The target is a RelE/ParE family toxin from a type II toxin-antitoxin system of Methanohalophilus.

Target sequence: MDLYTFIECLANIDKSQLHYTAHFIKRWEARLSYYFSEIDDIYDVIANQTPVGILIQDEGKFKVHYTIDVVYDLIIVLSIKRLNPFEISLVTSYKQRANRRVREDEKSD

Starting minibinder sequence: QLFPKPMREVAEKGGRYVQLLKPVIAKNRNAAFKEGSDYVKKMYPDADLKKVANTEFQVKDKKTGEIYKAIITPVGPNKVHIYLEYIKKQ

Folding the sequences together gives this model.
């Protein structure tokens, strides 16, 4: 699946197309509970927020970047589970400092 | 600078990284594409823009010689996404 088809599929994703394990949920709660109270919040991010970037990895695996505050991005690592119907598996998620992107408060240095 | 530093760094190492600028919602698909095209032109007024396909502009930053691709991809019947991908520096 090419990147742009993936982006179109992701933007129109339904909750039933999103797969995760109890282990992933436990890590999500441990890492991101300051920002999010429930696992269903991850679907809300994917379905309703526009990513700030996408890094393509090997093997149908993508790092999708979302903004969560002025310091951090939320990174969701996902893989394509199947194409027809389109389904994705959540691999991991974490926060990452947004200084990997140009920010206004850094350009005057 | 028109373009984020991490996008350049990824491309220079042989990777692919695209930045999503924004969704555009309009009354129909053609209107969404037109609004997306207008957005690219408005956001990059100092760049040389070349339409290379119905959904694609080459964007050349005049100050740095950097070449980017702006891609307007349908994501619904009345919605498009605008992508930016670093290509190279001339």
């Amino acid at each position: 699946m090419d990147l742009y088809t993936f982006i179109e599929c992701l933007a129109n994703i339904d909750k039933s197309q999103l797969h995760y394990t109890a282990h992933f949920i436990k890590r999500w709660e441990a890492r991101l509970s300051y920002y999010f109270s429930e696992i269903d919040d991850i679907y809300d991010v994917i379905a309703n927020q526009t990513p700030v970037g996408i890094l393509i990895q090997d093997e149908g695996k993508f790092k999708v970047h979302y903004t969560i505050d002025v310091v951090y991005d939320l990174i969701i690592v996902l893989s394509i589970k199947r194409l027809n119907p389109f389904e994705i598996s959540l691999v991991t998620s974490y926060k990452q400092r947004a200084n990997r992107r140009v920010r206004e408060d850094e350009k005057s240095d | 600078q028109l373009f984020p530093k991490p996008m350049r760094e990824v491309a220079e190492k042989g990777g692919r990284y695209v930045q999503l600028l924004k969704p555009v919602i309009a009354k129909n698909r053609n209107a969404a594409f037109k609004e997306g095209s207008d957005y690219v032109k408005k956001m990059y007024p100092d760049a040389d823009l070349k339409k290379v396909a119905n959904t694609e502009f080459q964007v050349k930053d005049k100050k740095t010689g950097e070449i980017y691709k702006a891609i307007i991809t349908p994501v619904g019947p009345n919605k498009v996404h605008i992508y930016l991908e670093y290509i190279k520096k001339q």

All structures and outcomes here are computed predictions, and none has been measured in an experiment.

## Candidate 1: Gly76 to Lys

The binder's Gly76, in strand 4, only grazes the target's Asn12. Swapping it for Lys is predicted to stabilize the complex strongly, and this becomes the running best. Lys76 also just grazes Asn12, so the contacts don't explain the gain. Its positive charge or long reach may help.

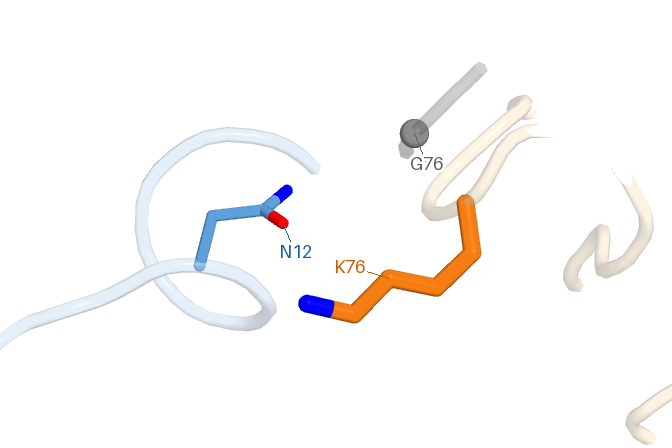
Gly76 to Lys, with the old residue in gray, the new side chain in orange and the target's Asn12 in blue. The close-ups each come from a single predicted structure, whose polar contacts are dashed; a bond that most other predictions lack is treated as absent in the text.

## Candidate 2: Lys76 to Thr

The same binder position, still at the edge of the target's Asn12, now takes Thr. The swap is predicted to destabilize the complex, so Lys stays. Thr76 has no steady target contact, and the binder shifts, gaining contacts with the target's Thr50 and Pro51 while its Val75 leaves the target's Ala11. A short, neutral side chain seems a poor substitute here.

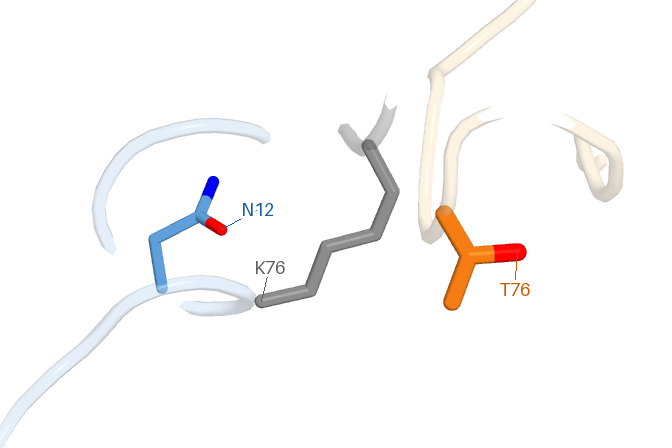
Lys76 to Thr, beside the target's Asn12.

## Candidate 3: Tyr17 to Asn

In binder strand 1, Tyr17 lies across the target's Gly53, Ile54, Leu55 and His65. Asn in its place is predicted to destabilize the complex and is dropped. Only the Leu55 contact survives, probably because a small polar amide cannot cover the surface that a broad aromatic ring does.

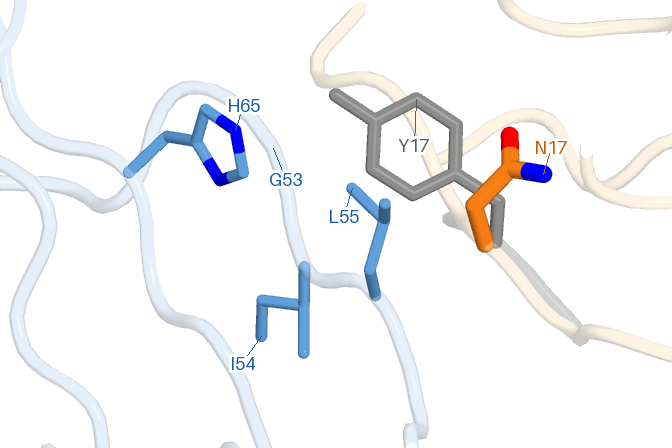
Tyr17 to Asn, with the target's Gly53, Ile54, Leu55 and His65.

## Candidate 4: Leu20 to His, Lys69 to Leu

The binder's Leu20, in strand 1, rests against the target's Thr50 and Val52 and shares a backbone hydrogen bond with Val52. Its Lys69, in strand 4, brushes the target's Tyr4. Together the swaps are predicted to destabilize the complex sharply, and neither is kept. Both new residues retain the old contacts, which leaves the loss unexplained. The more polar His may fit poorly beside Val52, but either swap could be responsible.

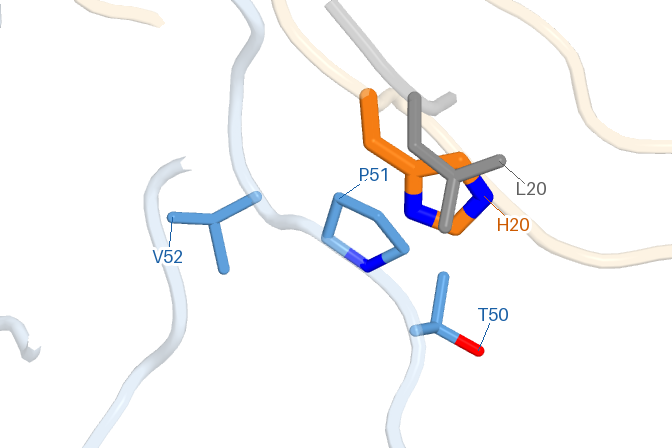
Leu20 to His, with the target's Thr50, Pro51 and Val52.

## Candidate 5: Phe33 to Ile

Phe33 sits in binder helix 2, without a lasting target contact. With Ile there, predicted stability is essentially unchanged, and the running best keeps Phe. Ile33 doesn't engage the target either, which may be why it is tolerated. Elsewhere, the binder's Pro4 meets the target's Val102 to no evident benefit.

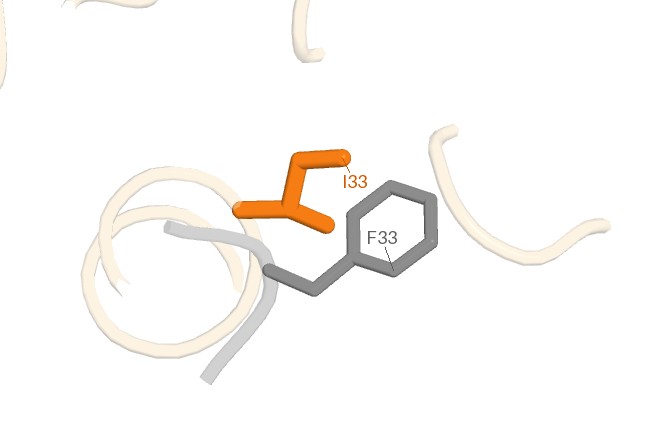
Phe33 to Ile, with no target residue near enough to draw.

## Candidate 6: Arg16 to Asn, Tyr83 to Trp

Arg16, in binder strand 1, leans on the target's Ile56, and their backbones are hydrogen-bonded. Tyr83, in binder strand 5, touches the target's Ile7. This pair is predicted to destabilize the complex greatly and is discarded. Asn16 keeps the Ile56 contacts, while Trp83 reaches the target's Pro51 and Ile54 as well as Ile7. The binder shifts, so the bigger ring may be crowding the interface, though losing Arg could matter as much or more.

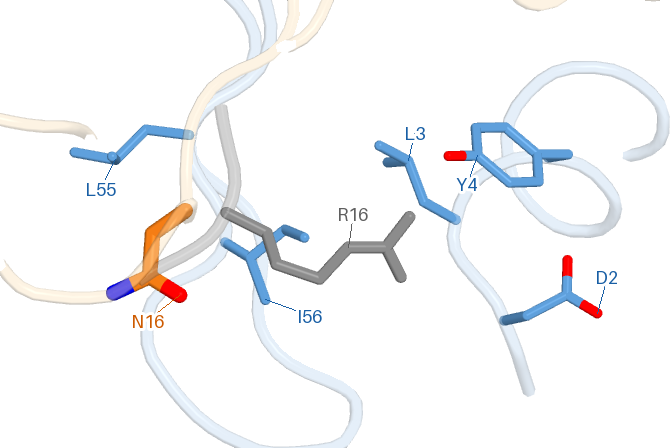
Arg16 to Asn, with the target's Asp2, Leu3, Tyr4, Leu55 and Ile56.

## Candidate 7: Arg16 to Glu, Thr73 to Asn

The binder's Arg16, paired with the target's Ile56, changes along with its strand 4 residue Thr73, which skims the target's Tyr4. The combination is predicted to destabilize the complex strongly, and the running best stands. Glu16 holds on to Ile56, and Asn73 settles against Tyr4 and hydrogen-bonds to its backbone, so the contacts don't account for the drop. One possibility is that a negative charge is unwelcome near the target's Asp2.

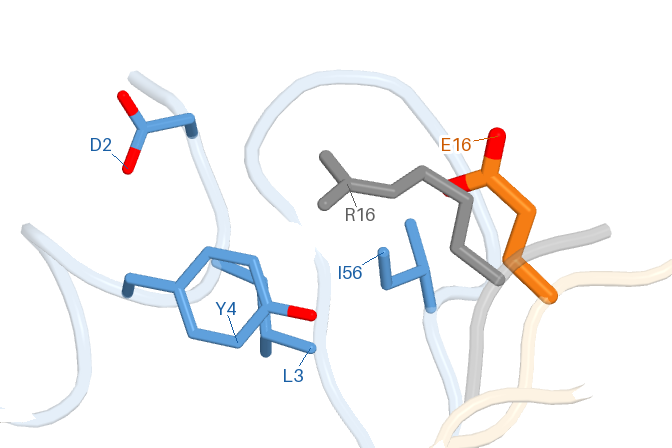
Arg16 to Glu, with the target's Asp2, Leu3, Tyr4 and Ile56.

## Candidate 8: Ala53 to Ser, Ile71 to Asn, Lys79 to Asp

The binder's Ile71, in strand 4, lies against the target's Tyr4, while its Ala53 (strand 2) and Lys79 (strand 5) have no steady target contact. These swaps are predicted to stabilize the complex, and all three enter the running best. Asn71 still meets Tyr4, and Ser53 and Asp79 stay off the interface. The contacts offer no explanation, and no single swap can take the credit.

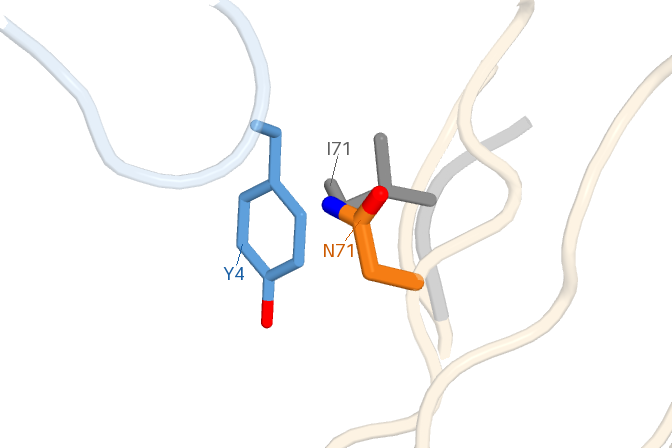
Ile71 to Asn, beside the target's Tyr4.

## Candidate 9: Arg16 to Asn

In the running best, the binder's Arg16 now touches the target's Leu3 as well as Ile56. On its own, the swap to Asn is predicted to destabilize the complex severely, so Arg remains. Asn16 keeps Ile56 and the backbone hydrogen bond but loses Leu3, and new contacts from other binder residues to the target's Tyr4 don't compensate. Arg's length, its charge or both probably matter, which could also explain candidates 6 and 7.

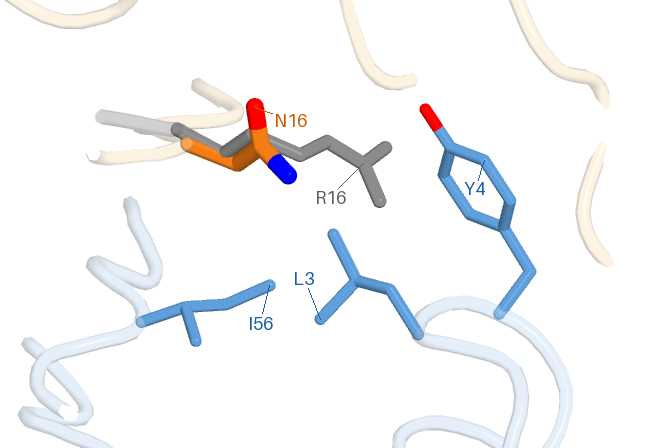
Arg16 to Asn, with the target's Leu3, Tyr4 and Ile56.

## Candidate 10: Gln19 to His, Val75 to Glu, Lys76 to Gln

Gln19, in binder strand 1, touches the target's Arg101. In strand 4, Val75 sits against the target's Ala11 and hydrogen-bonds through its backbone to Asn12, while Lys76 brushes both of those and the target's Ala47. The trio is predicted to destabilize the complex heavily and is set aside.

His19 keeps Arg101, but Glu75 and Gln76 lose hold of the target. The binder shifts, giving up contacts elsewhere too, including the side-chain contact of its Val18 with the target's Ile54. The strand 4 swaps are plausible causes, since they put a charge beside nonpolar Ala11 and remove the favored Lys.

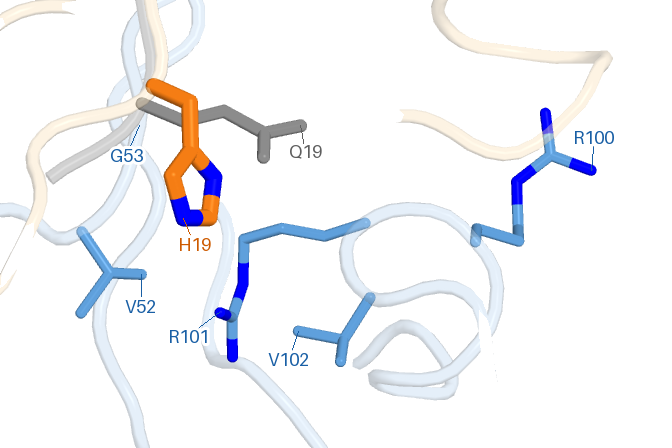
Gln19 to His, with the target's Val52, Gly53, Arg100, Arg101 and Val102.

## Candidate 11: Tyr17 to Phe, Gln19 to Met

The binder's Tyr17 covers the target's Gly53, Ile54 and Leu55, and its Gln19 meets the target's Arg101. Predicted stability holds about level after both swaps, and neither is carried forward. Phe17 covers the same stretch plus the target's His65, and Met19 stays against Arg101. Set beside candidate 3, this suggests that the ring at position 17 matters more than its hydroxyl.

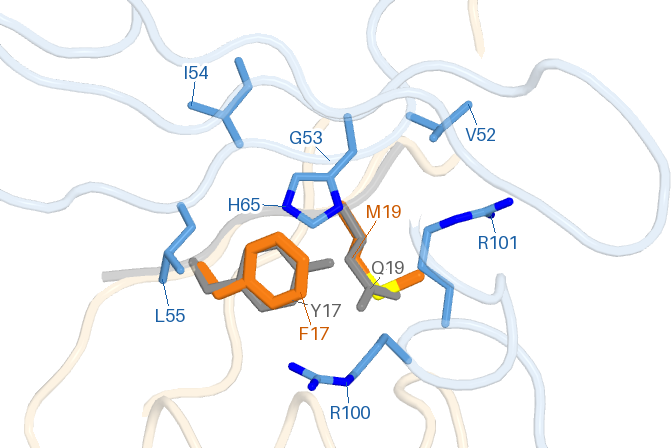
Tyr17 to Phe and Gln19 to Met, with target residues including Gly53, Ile54, Leu55, His65 and Arg101.

## Candidate 12: Pro23 to Gln, Phe33 to Ile

Neither Pro23, in binder strand 1, nor Phe33, in helix 2, has a steady partner on the target. Changing both is predicted to stabilize the complex, giving a new running best. Gln23 hydrogen-bonds to the target's Thr50, while Ile33 remains out of contact. The binder shifts so that its Lys69 rests on the target's Tyr4 and its Lys76 hydrogen-bonds to the backbone of the target's Ala47.

Since Ile33 alone made little difference in candidate 5, Gln23 is the likelier contributor. It adds a polar contact and may also relax the strand by replacing a rigid proline.

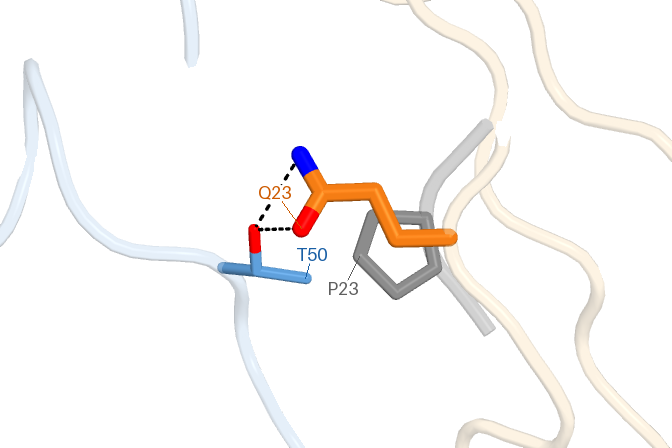
Pro23 to Gln, beside the target's Thr50.

## Candidate 13: Tyr83 to His

The binder's Tyr83 touches the target's Ile7 and now hydrogen-bonds to the target backbone at Pro51. His is predicted to destabilize the complex, so Tyr is retained. His83 keeps Ile7 but loses the hydrogen bond, probably because it is too short. The binder also moves, breaking hydrogen bonds from its Lys76 and His81 to the target's Ala47 and Thr50, respectively.

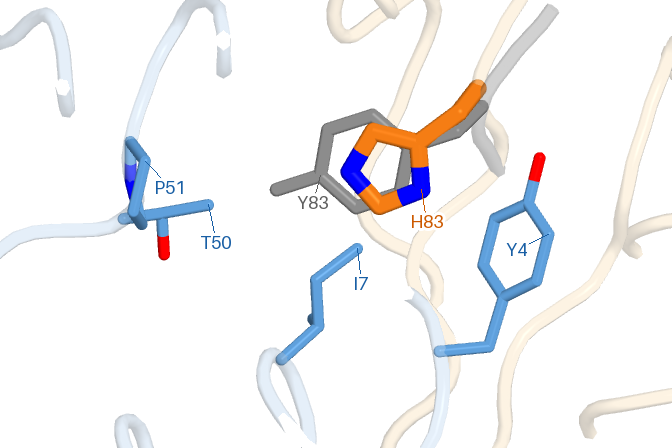
Tyr83 to His, with the target's Tyr4, Ile7, Thr50 and Pro51.

## Candidate 14: Arg16 to Tyr, Leu20 to Ser, Asn71 to Phe

The binder's Arg16 contacts the target's Leu3 and Ile56, its Leu20 the target's Thr50 and Val52, and its Asn71 the target's Tyr4. Replacing all three is predicted to destabilize the complex drastically, and none of the swaps is kept. The binder can't be placed reliably, so its new contacts are unknown. Altering two strand 1 anchors at once may be too disruptive.

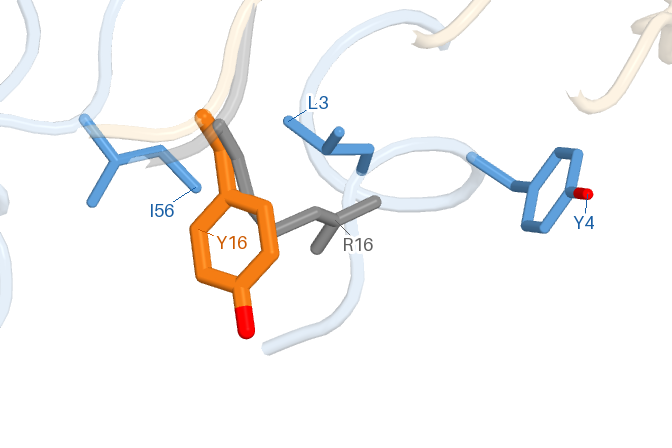
Arg16 to Tyr, with the target's Leu3, Tyr4 and Ile56.

## Candidate 15: His81 to Ala

In binder strand 5, His81 presses against the target's Thr50 and hydrogen-bonds to it. Trimming it to Ala leaves predicted stability much the same, and His stays in the running best. Ala81 hardly reaches Thr50, while the binder's Lys76 gains a hydrogen bond to the backbone of the target's Ala11. The lost bond may be worth little, or the new one may offset it.

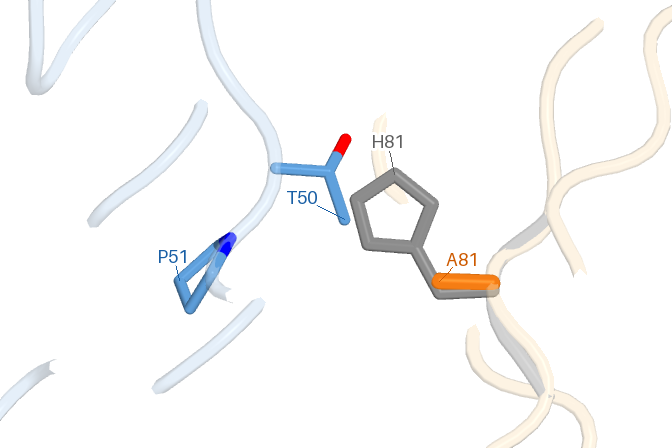
His81 to Ala, with the target's Thr50 and Pro51.

## Candidate 16: Tyr17 to Trp, His81 to Phe, Glu85 to Ile

The binder's Tyr17 spans the target's Gly53 through Leu55, its His81 bonds to the target's Thr50, and its Glu85, in strand 5, grazes the target's Tyr4. The set is predicted to destabilize the complex and is not adopted. Trp17 adds the target's His65 and Arg101, but Phe81 and Ile85 make no steady contact.

The binder shifts, gaining a salt bridge from its Glu9 to the target's Lys63 but bringing its Lys5 near the target's like-charged Arg103. That repulsion, along with lost packing against the target's Leu3, Tyr4 and Ile54, may outweigh the gains.

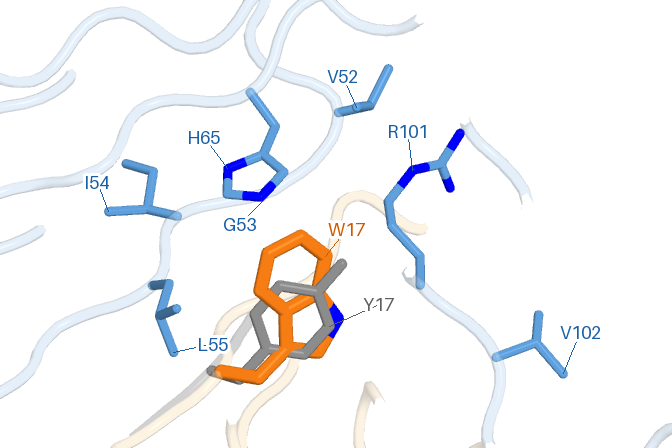
Tyr17 to Trp, with target residues including Gly53, Ile54, Leu55, His65 and Arg101.

## Candidate 17: Arg29 to Val

Arg29, in binder helix 2, makes only glancing contact with the target's Glu8. Val is predicted to leave the complex about as stable, and the running best is unchanged. Val29 has no steady target contact, and the binder's His81 loses its hydrogen bond to the target's Thr50. Despite their opposite charges, Arg29 and Glu8 seem to contribute little as a pair.

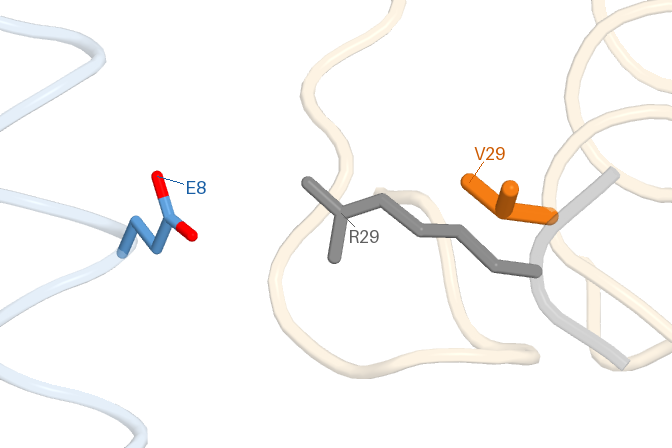
Arg29 to Val, beside the target's Glu8.

## Candidate 18: Val18 to Met, Lys76 to Glu

Val18, in binder strand 1, nestles against the target's Leu3 and Ile54 and shares a backbone hydrogen bond with Ile54. The binder's Lys76 bonds to the target backbone at Ala47. These swaps are predicted to destabilize the complex strongly, and both are dropped.

Met18 keeps the backbone bond, but its side chain now meets the target's Leu3, Tyr4 and Ile7. The binder shifts, Glu76 disengages, and neighboring Val75 loses the target's Ala11 and Asn12. Glu's side chain cannot donate the hydrogen bond that Lys did, though Met's extra length may also contribute.

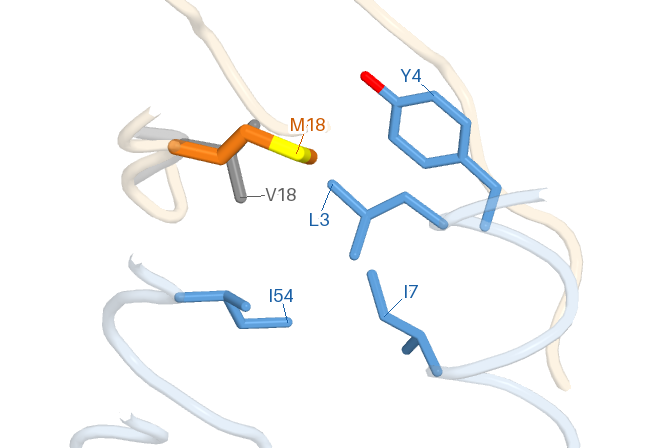
Val18 to Met, with the target's Leu3, Tyr4, Ile7 and Ile54.

## What this target wants from a binder

The best design overall is candidate 12, predicted to form a far more stable complex than the start. It carries Pro23 to Gln, Phe33 to Ile, Ala53 to Ser, Ile71 to Asn, Gly76 to Lys and Lys79 to Asp.

Final sequence: QLFPKPMREVAEKGGRYVQLLKQVIAKNRNAAIKEGSDYVKKMYPDADLKKVSNTEFQVKDKKTGEIYKANITPVKPNDVHIYLEYIKKQ

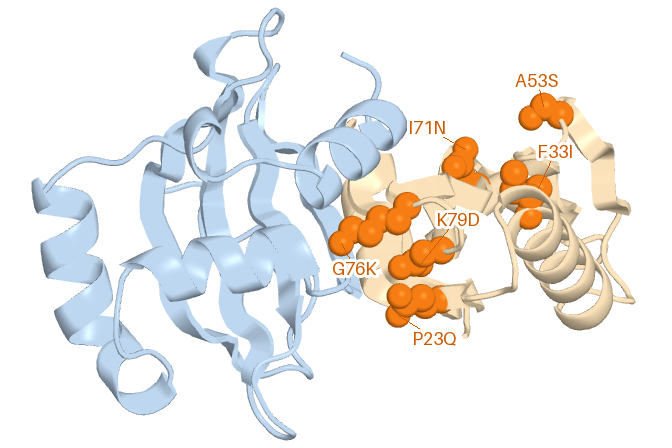
The final complex, with the target in pale blue, the binder in pale orange and side chains that differ from the start as orange spheres.

The predictions favor a binder whose strand 1 pairs with the target's strand, through backbone hydrogen bonds from Arg16, Val18 and Leu20 to the target's Ile56, Ile54 and Val52. They favor long, positive Arg at binder position 16, a Tyr or Phe ring at 17, and probably a hydrogen-bonding Gln at 23. Nonpolar Val18 and Leu20 look worth keeping, though they change only alongside other swaps.

In binder strands 4 and 5, the predictions favor Lys at 76, Tyr at 83 to reach the target's Ile7 and Pro51, and, less certainly, a compact nonpolar residue at 75. Binder positions 69, 71 and 73 line the target's Tyr4 without a clear side-chain preference, while 29, 33 and 81 each tolerate a smaller nonpolar residue.

The predictions argue against shortening Arg16 or Lys76, removing or reversing their charges, or putting a small polar residue at 17. They also warn against adding bulk just to gain contacts, since the candidates with Trp17, Met18 or Trp83 all shift the binder and are predicted to destabilize the complex, although each carries other swaps too.